# Mutating a nanobody against a DUF3088 domain-containing protein

The target is a DUF3088 domain-containing protein from Pseudodesulfovibrio: MKDILFLLRGDFTKDTIGPFYCPDCIALEGILSYFPELREKINVVYVDYDQPRKALVDVLGEENQSCPALVLANPAQAGGLGITVKKSQFRSFLDDQKDILHYLHQIHGTSRAAS

The starting nanobody, numbered sequentially along its chain, is: DVQLVESGGGLVQAGGSLRLSCAASGFRVGDYFMYWGRQAPGKGREWVSGIYWEEDLAAYASSVKGRFTISRDNAKNTLYLQMNNLKPEDTALYYCVKEDFVDDEDSYHKELYLYWGQGTQVTVSS

Modelled complex:
């Protein structure tokens, strides 16, 4: 059973204006580019900008459609990492890009951001 | 082929108990997130209970917590829902769901796919 990383698909338009990209998702795309083997360890799912975002709604419900989102296969692995774990319906998830990056570093050995 | 077959529904008096079964084939129940949902007549689908992989990682809707217990038997490849202290408002079609992630045509990302059973009817009389 694998974690699910939801990201916004490529560029998109808002109300016929654009193109835009998701600034919080781009850091995750960068990590996936540096550590491509991560795509074999987690399920990366892309959604389109316009709501409802069906895949997110199916897993986290209508109230939790933000990206990026990491749905935890094993919520216990997030314990003690100093990150905020949220619950929606029956799922635990992260919705803060920095928390997601920290989790991936701790659990999958990706690099940390230089500050 | 993925197949989910629910059984164990029926007519029961309020305060009674039922045990639902979801027999799975084409995959191992321990490898995927699975859950029970229900749908009462004229209402939307409601999440009831989900299980991650180990027997201690279960979650419940507040309306059923303390009364329902989800479990699985990996050897029989079956998901269970023990329903105790049933109430008329528990009357619904109960179904099990499997989440799956399928490679897109270029294997760059995944698509979420939900597999549903046909469901088993539970009717609780007052």
């Amino acid at each position: 059973m694998k974690d699910i990383l939801f990201l916004l698909r490529g560029d998109f338009t808002k109300d016929t204006i654009g193109p835009f990209y998701c600034p919080d998702c781009i850091a995750l795309e960068g990590i996936l580019s540096y550590f491509p083997e991560l795509r074999e360890k987690i399920n990366v799912v892309y959604v389109d900008y316009d709501q409802p975002r069906k895949a997110l709604v199916d897993v986290l419900g209508e109230e939790n459609q933000s990206c990026p989102a990491l749905v935890l296969a094993n919520p216990a692995q997030a314990g003690g990492l100093g990150i905020t774990v949220k619950k929606s319906q029956f799922r635990s998830f992260l919705d803060d890009q920095k928390d997601i990056l920290h989790y991936l570093h701790q659990i999958h050995g990706t690099s940390r951001a230089a500050s | 082929d993925v197949q989910l077959v629910e059984s164990g529904g029926g007519l029961v008096q309020a305060g009674g108990s039922l045990r639902l079964s979801c027999a799975a084939s084409g995959f191992r129940v321990g490898d995927y997130f699975m859950y029970w949902g229900r749908q009462a007549p004229g209402k939307g689908r409601e999440w009831v209970s989900g299980i991650y992989w180990e027997e201690d990682l279960a979650a419940y809707a507040s309306s059923v917590k303390g009364r329902f217990t989800i479990s699985r038997d990996n050897a029989k490849n079956t998901l269970y829902l023990q329903m105790n202290n049933l109430k008329p408002e528990d009357t619904a079609l109960y179904y099990c769901v499997k989440e799956d992630f399928v490679d897109d045509e270029d294997s760059y990302h995944k698509e979420l796919y939900l597999y549903w059973g046909q469901g088993t009817q539970v009717t609780v009389s007052s």

All structures and changes in binding described here are computed predictions, and none has been confirmed by measurement.

## The margins of CDR3 and CDR2

Is mutating the binder's Tyr113 to Thr bad news for binding? Yes, predicted binding suffers, and the starting design remains the reference. This CDR3 tyrosine has no stable contact with the target, yet the variant cannot be placed with confidence. The contacts do not explain the loss, though the ring may help support the loop.

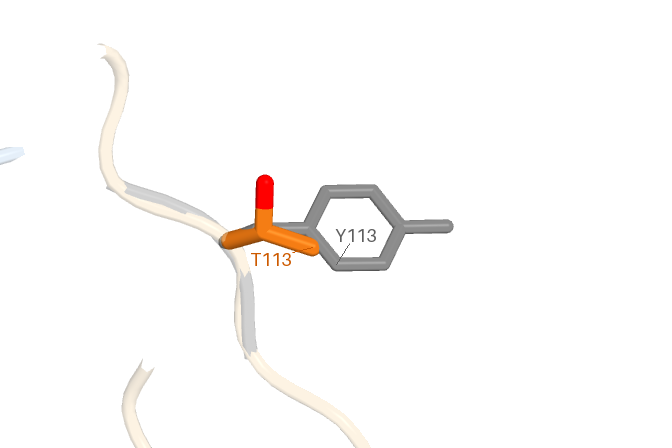
Tyr113 to Thr, with the old side chain gray and the new one orange; target residues, blue in these close-ups, are too distant to appear here. In every panel, a dashed line is a polar contact in that particular model; the discussion ignores those that don't recur across predictions.

What happens when the binder carries Glu55 to Gly, Asp56 to Asn and Leu57 to Glu? Binding probably deteriorates, so the reference stays. Of these CDR2 residues, only Leu57 reaches the target, grazing its Asn74. The variant's binding mode is uncertain. A change in the loop's flexibility or charge could be responsible, but the mutations cannot be judged separately.

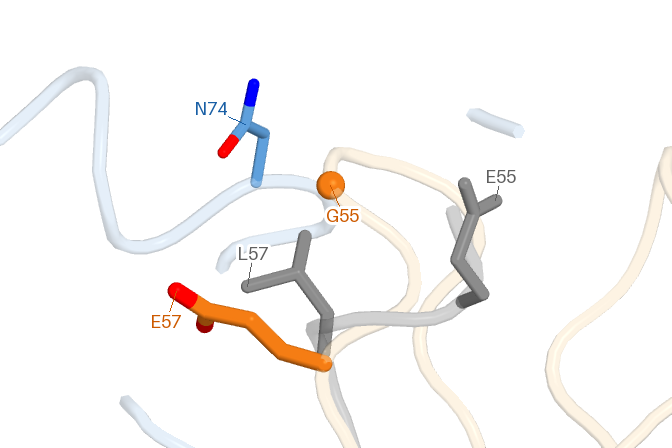
Leu57 to Glu and Glu55 to Gly near target Asn74, overlaid on the reference pose.

How would His109 to Ser and Glu111 to Lys change the binder's engagement with the target? They greatly strengthen predicted engagement, and this variant becomes the reference. In CDR3, Ser109 rests against target Tyr46 as the histidine did. Glu111 brushes target Arg9, whereas Lys111 has no lasting contact. Over in CDR2, Tyr52 gains contact with target Ala73. These small shifts do not readily explain so large a gain, and neither mutation can claim it alone.

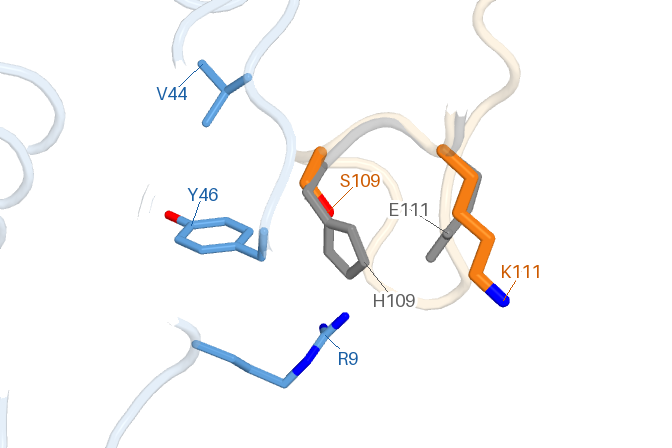
His109 to Ser and Glu111 to Lys, with target Arg9, Val44 and Tyr46.

Are Gly50 to His, Asp104 to Ser and Ser109 to Phe expected to increase the binder's affinity? No, a decrease is expected, and the reference stands. In CDR2, His50 turns glycine's faint contact with target Phe90 into packing and a hydrogen bond to its backbone. In CDR3, Phe109 still meets target Tyr46, and Tyr108 gains a hydrogen bond to target Arg39. Ser104, however, loses the aspartate's light contact with target Arg9. Removing a negative charge near that arginine, or adding bulk elsewhere, may outweigh the new bonds.

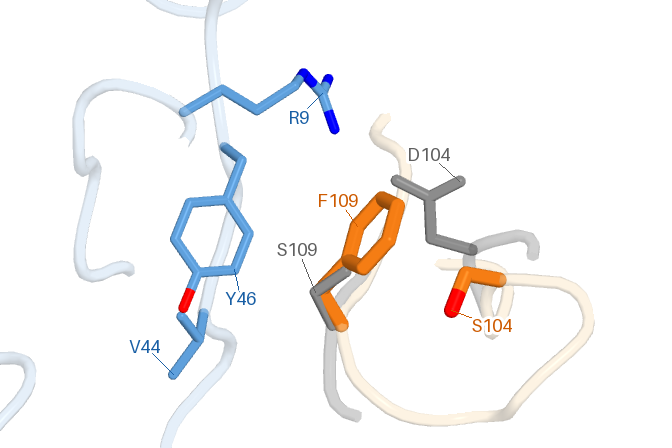
Ser109 to Phe and Asp104 to Ser, with target Arg9, Val44 and Tyr46.

## CDR2 and the target's loops

Does Tyr52 to Phe spell trouble for the binder? Yes, predicted binding suffers badly, and the mutation is dropped. This CDR2 tyrosine lies against target Ala73 and Pro75 and hydrogen-bonds to the backbone of target Phe90 and Ser92. With phenylalanine, no reliable pose emerges. Since only the hydroxyl is removed, its hydrogen bonding probably anchors this side of the interface.

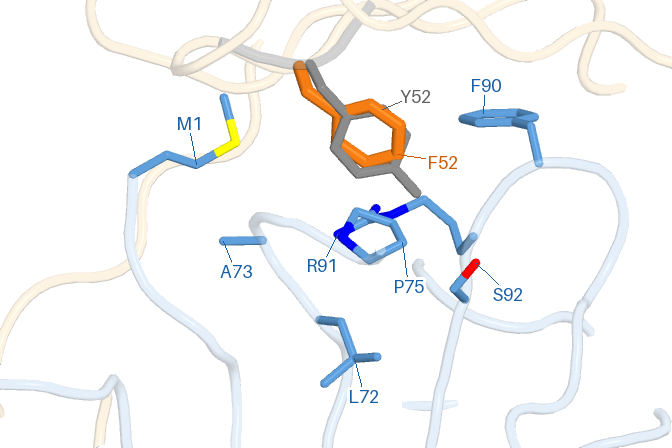
Tyr52 to Phe, overlaid on the reference pose near target Ala73, Pro75, Phe90 and Ser92.

What becomes of binding when the nanobody carries Glu54 to Gln, Ala59 to Tyr and Tyr108 to Glu? It probably deteriorates sharply, leaving the reference in place. In CDR2, Glu54 only skims target Asn74, while Ala59 sits against target Phe90. In CDR3, Tyr108 leans on target Arg39 and hydrogen-bonds to it through its own backbone. The variant has no dependable pose. Crowding at Phe90 and loss of the ring beside Arg39 are both plausible causes.

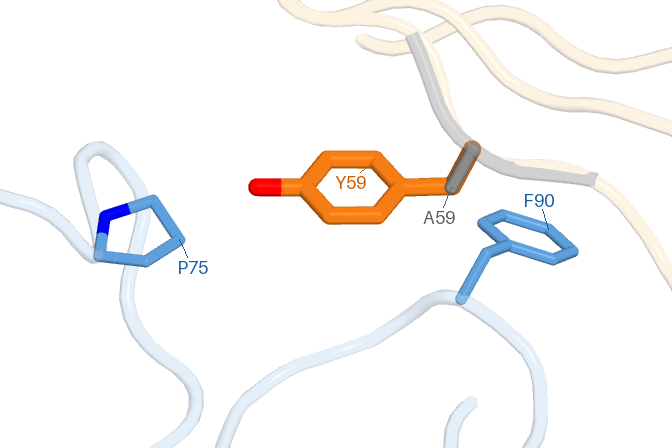
Ala59 to Tyr, overlaid on the reference pose beside target Pro75 and Phe90.

How would Glu54 to Tyr and Lys110 to Ser alter the binder's hold on the target? They weaken it in the prediction, so neither is kept. In CDR2, Tyr54 settles against target Asn74 and Pro75, where the glutamate hardly reached. In CDR3, Ser110 keeps the lysine's contact with target Asn43 and its backbone pairing with target Val44, and adds a hydrogen bond to Asn43. The contacts look richer and so do not account for the decline.

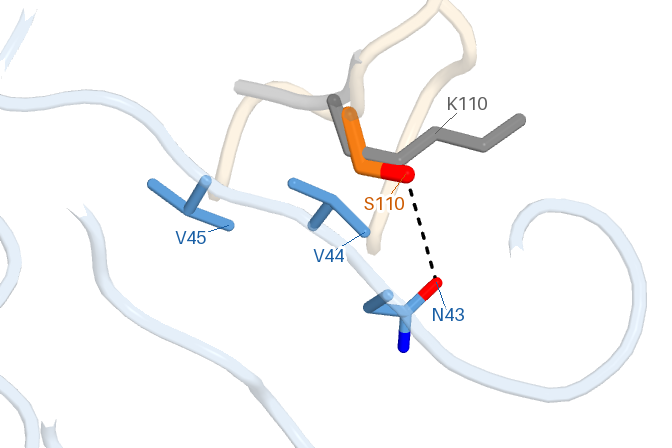
Lys110 to Ser beside target Asn43, Val44 and Val45.

Is Tyr52 to Trp expected to raise the binder's affinity? No, a large decrease is expected, and the reference is unchanged. The variant cannot be positioned reliably. Tryptophan is aromatic and can donate a hydrogen bond, but it is bulkier and its donor points elsewhere. Taken with the phenylalanine trial, this suggests that the backbone around target Phe90 and Ser92 needs a hydroxyl where tyrosine puts it.

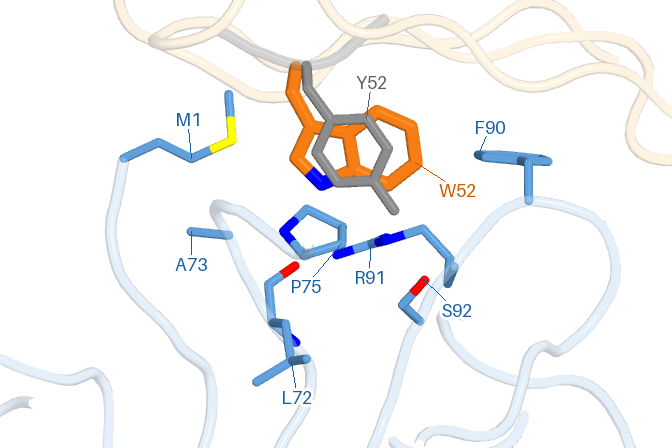
Tyr52 to Trp, overlaid on the reference pose near target Ala73, Pro75, Phe90 and Ser92.

## CDR3 along the target's strands and helices

Are Tyr108 to Phe, Ser109 to Arg and Leu112 to Gly bad news for the binder? Yes, predicted binding falls steeply, and all are discarded. In the reference, these CDR3 residues meet target Arg39, Tyr46 and Ala55, respectively. How the variant would sit is unclear. Glycine removes a hydrophobic side chain and may loosen the loop, while arginine adds bulk and charge, but the trial isolates no cause.

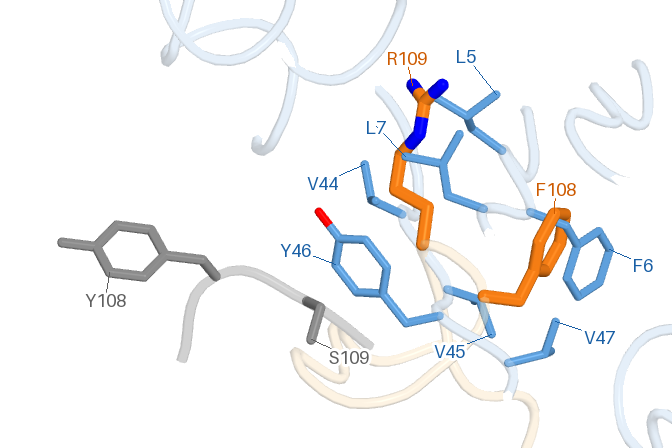
Tyr108 to Phe and Ser109 to Arg, overlaid on the reference pose near target Phe6, Val44, Val45 and Tyr46.

What happens to binding when the binder carries Phe101 to Trp and Lys110 to Leu? It probably worsens greatly, so the reference holds. In CDR3, Phe101 covers target Ile4, Asn43 and Val45, a largely nonpolar patch of strand, while Lys110 touches Asn43 and pairs with the backbone of target Val44. No convincing pose is found for the variant. Either substitution could disturb the fit, since both act on the same strand.

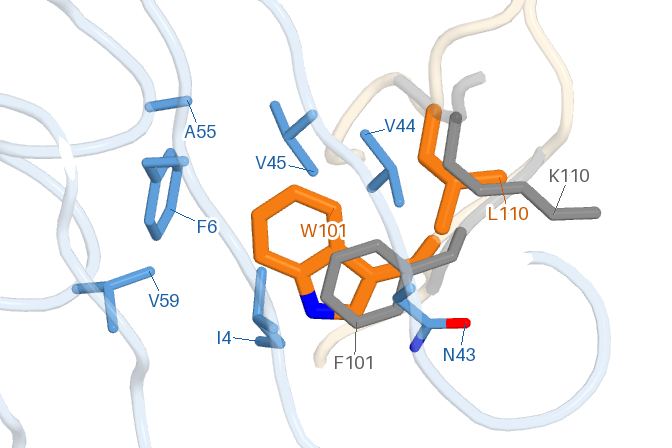
Phe101 to Trp and Lys110 to Leu, with target Ile4, Phe6, Asn43, Val44 and Val45.

How would Tyr108 to Leu and Ser109 to His change the binder's engagement? They weaken predicted engagement and are not carried forward. Leu108 still contacts target Arg39, but the hydrogen bond from the binder's backbone disappears. His109, the starting residue, still meets target Tyr46, while the binder's Lys110 loses its packing against target Asn43. This stretch of CDR3 may sit less snugly as a result.

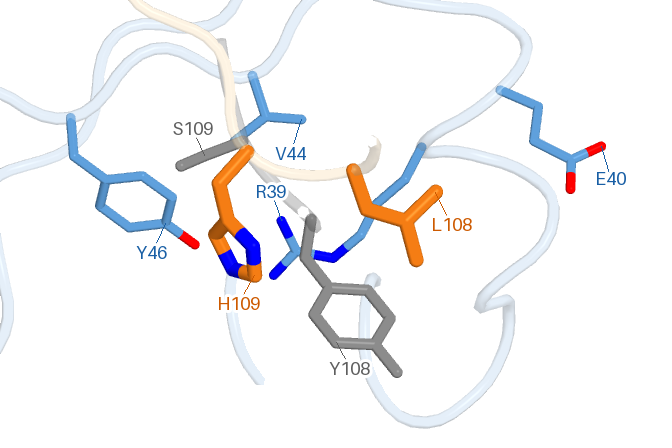
Ser109 to His and Tyr108 to Leu, with target Arg39, Glu40, Val44 and Tyr46.

Should Gly50 to Val, Glu99 to Gln and Phe101 to Gly be expected to increase the binder's affinity? No, a large drop is expected, and the reference stays. The variant has no trustworthy pose. In CDR3, glutamine lacks the charge behind Glu99's salt bridge with target Arg91, and glycine removes the ring covering target Ile4, Asn43 and Val45. Valine also adds bulk in CDR2, near target Phe90. Any of these could contribute.

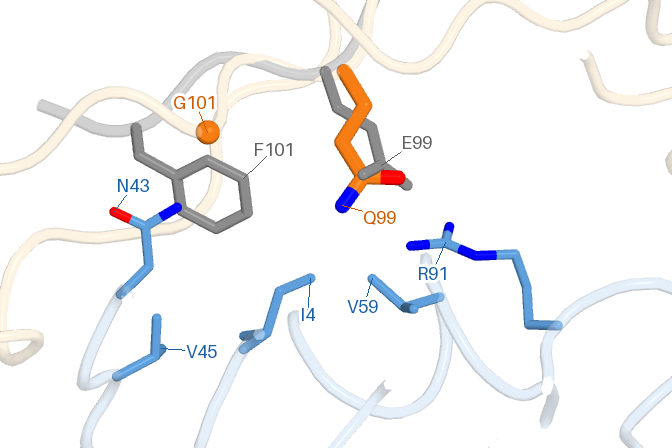
Phe101 to Gly and Glu99 to Gln, overlaid on the reference pose with target Ile4, Asn43, Val45 and Arg91.

Is Leu114 to Met bad news for the binder? No, it is good news: predicted binding rises, and this variant becomes the reference. Like leucine, the CDR3 methionine lies against Asp58 in a target helix. The binder's framework Trp47 gains a hydrogen bond to the backbone of that aspartate, and its Leu112 now reaches target Phe6. The flexible, unbranched side chain may let its neighbors settle closer.

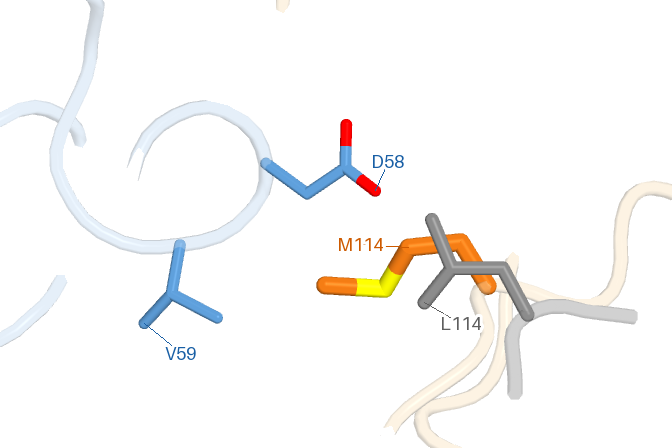
Leu114 to Met beside target Asp58 and Val59.

## Aromatic positions across the CDRs

What happens when the binder carries Val29 to Phe, Trp53 to Ala and Lys110 to Tyr? Binding probably improves greatly, and the variant takes over as the reference. Position 29 in CDR1 makes no stable target contact before or after. In CDR2, Ala53 still touches target Met1 despite losing the ring. In CDR3, Tyr110 keeps the contact with target Asn43 and extends the backbone pairing from target Val44 to Tyr46, although the binder's Tyr35 loses contact with target Phe90. Tyrosine favors strand conformations, so the longer pairing is a plausible source of the gain, but no trial isolates it.

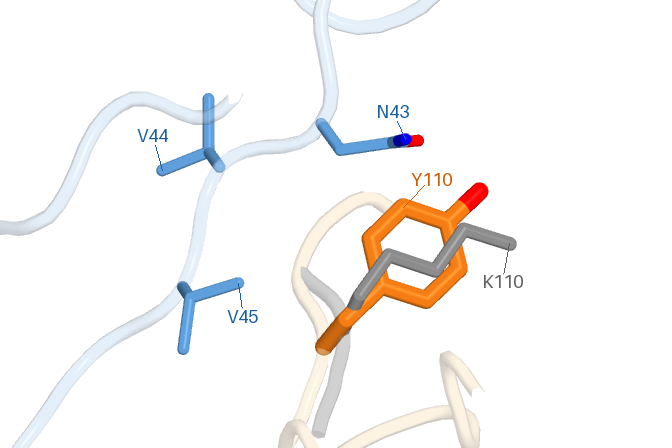
Lys110 to Tyr beside target Asn43, Val44 and Val45.

How would Phe101 to Lys affect the binder's engagement with the target? It severely weakens predicted engagement, so phenylalanine stays. The aromatic contact with target Ile4, Asn43 and Val45 gives way to an uncertain pose. Lysine probably fits poorly because it brings a charge to a mostly nonpolar patch and lacks a flat face to cover it.

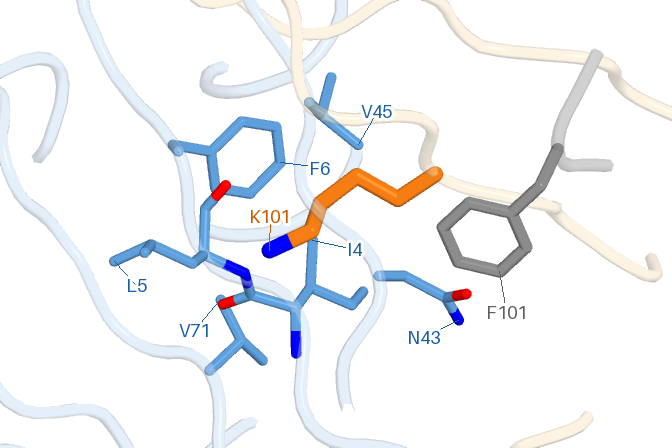
Phe101 to Lys, overlaid on the reference pose near target Ile4, Phe6, Asn43 and Val45.

Is Phe101 to Trp, on its own, expected to increase the binder's affinity? No, a large decrease is expected, and the reference is retained. Tryptophan still meets target Ile4, Asn43 and Val45, but other bonds vanish: Trp47's hydrogen bond to target Asp58, Asp104's salt bridge with target Arg9, and Tyr110's backbone pairing with target Tyr46. The larger ring may wedge the surfaces apart, suggesting that size matters here as well as hydrophobicity.

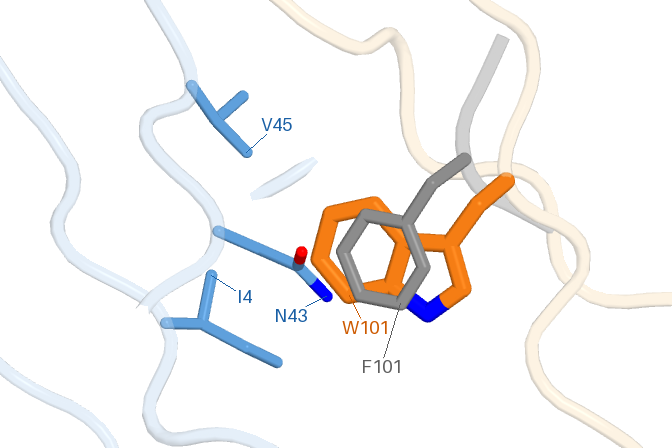
Phe101 to Trp against target Ile4, Asn43 and Val45.

Do Tyr32 to Gln, Phe33 to Tyr and Tyr52 to Phe spell trouble for the binder? Yes, predicted binding suffers heavily, and none is adopted. In CDR1, Tyr32 grazes target Met1, and Phe33 nestles against target Met1, Phe90 and Arg91. Tyr52 now contacts target Ala73, Pro75 and Arg91 and hydrogen-bonds to the backbone of target Ser92. The variant's pose is unresolved. Tyr52 to Phe was very costly alone and could explain this result, so the CDR1 mutations remain hard to judge.

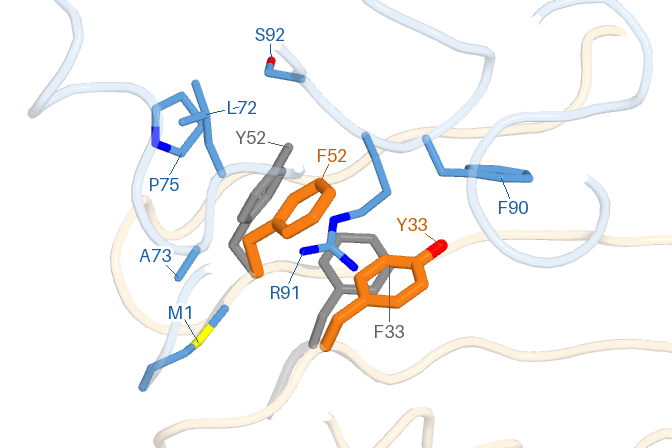
Tyr52 to Phe and Phe33 to Tyr, overlaid on the reference pose near target Met1, Phe90, Arg91 and Ser92.

## What the target wants from a binder

The best design carries Val29 to Phe, Trp53 to Ala, His109 to Ser, Lys110 to Tyr, Glu111 to Lys and Leu114 to Met. It is predicted to bind far better than the start, with a confidently modelled interface.

Its sequence is: DVQLVESGGGLVQAGGSLRLSCAASGFRFGDYFMYWGRQAPGKGREWVSGIYAEEDLAAYASSVKGRFTISRDNAKNTLYLQMNNLKPEDTALYYCVKEDFVDDEDSYSYKLYMYWGQGTQVTVSS

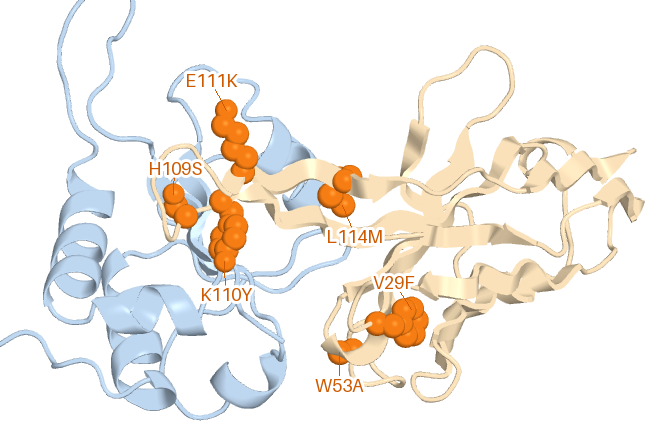
The final complex, with the target pale blue, the binder pale orange and side chains that differ from the start shown as orange spheres.

The predictions most clearly favor two aromatic anchors on the binder. Position 52 calls for tyrosine, with its ring against target Ala73 and Pro75 and its hydroxyl probably securing the backbone near target Ser92. Position 101 calls for phenylalanine over target Ile4, Asn43 and Val45. Avoid phenylalanine or tryptophan at 52, and lysine or tryptophan at 101.

Along the target's strand from Val44 to Tyr46, the favored designs pair backbone to backbone, with tyrosine at binder position 110 and a small serine at 109, though both arrived alongside other mutations. Methionine is preferred to leucine at 114, beside target Asp58. Tyr113 is worth keeping despite its lack of steady target contact.

The remaining support is less directly tested. The binder's Glu99 and Asp104 supply negative charges for target Arg91 and Arg9, while its Phe33, Trp47 and Ala59 surround target Phe90. Tyr108 meets target Arg39, and Leu112 covers target Phe6, Val45 and Ala55. The binder's Lys111 ends up near the like-charged target Arg9, so it should not be assumed helpful. Overall, the predictions favor preserving the fit of the anchors and the strand pairing over simply adding bulk or contacts.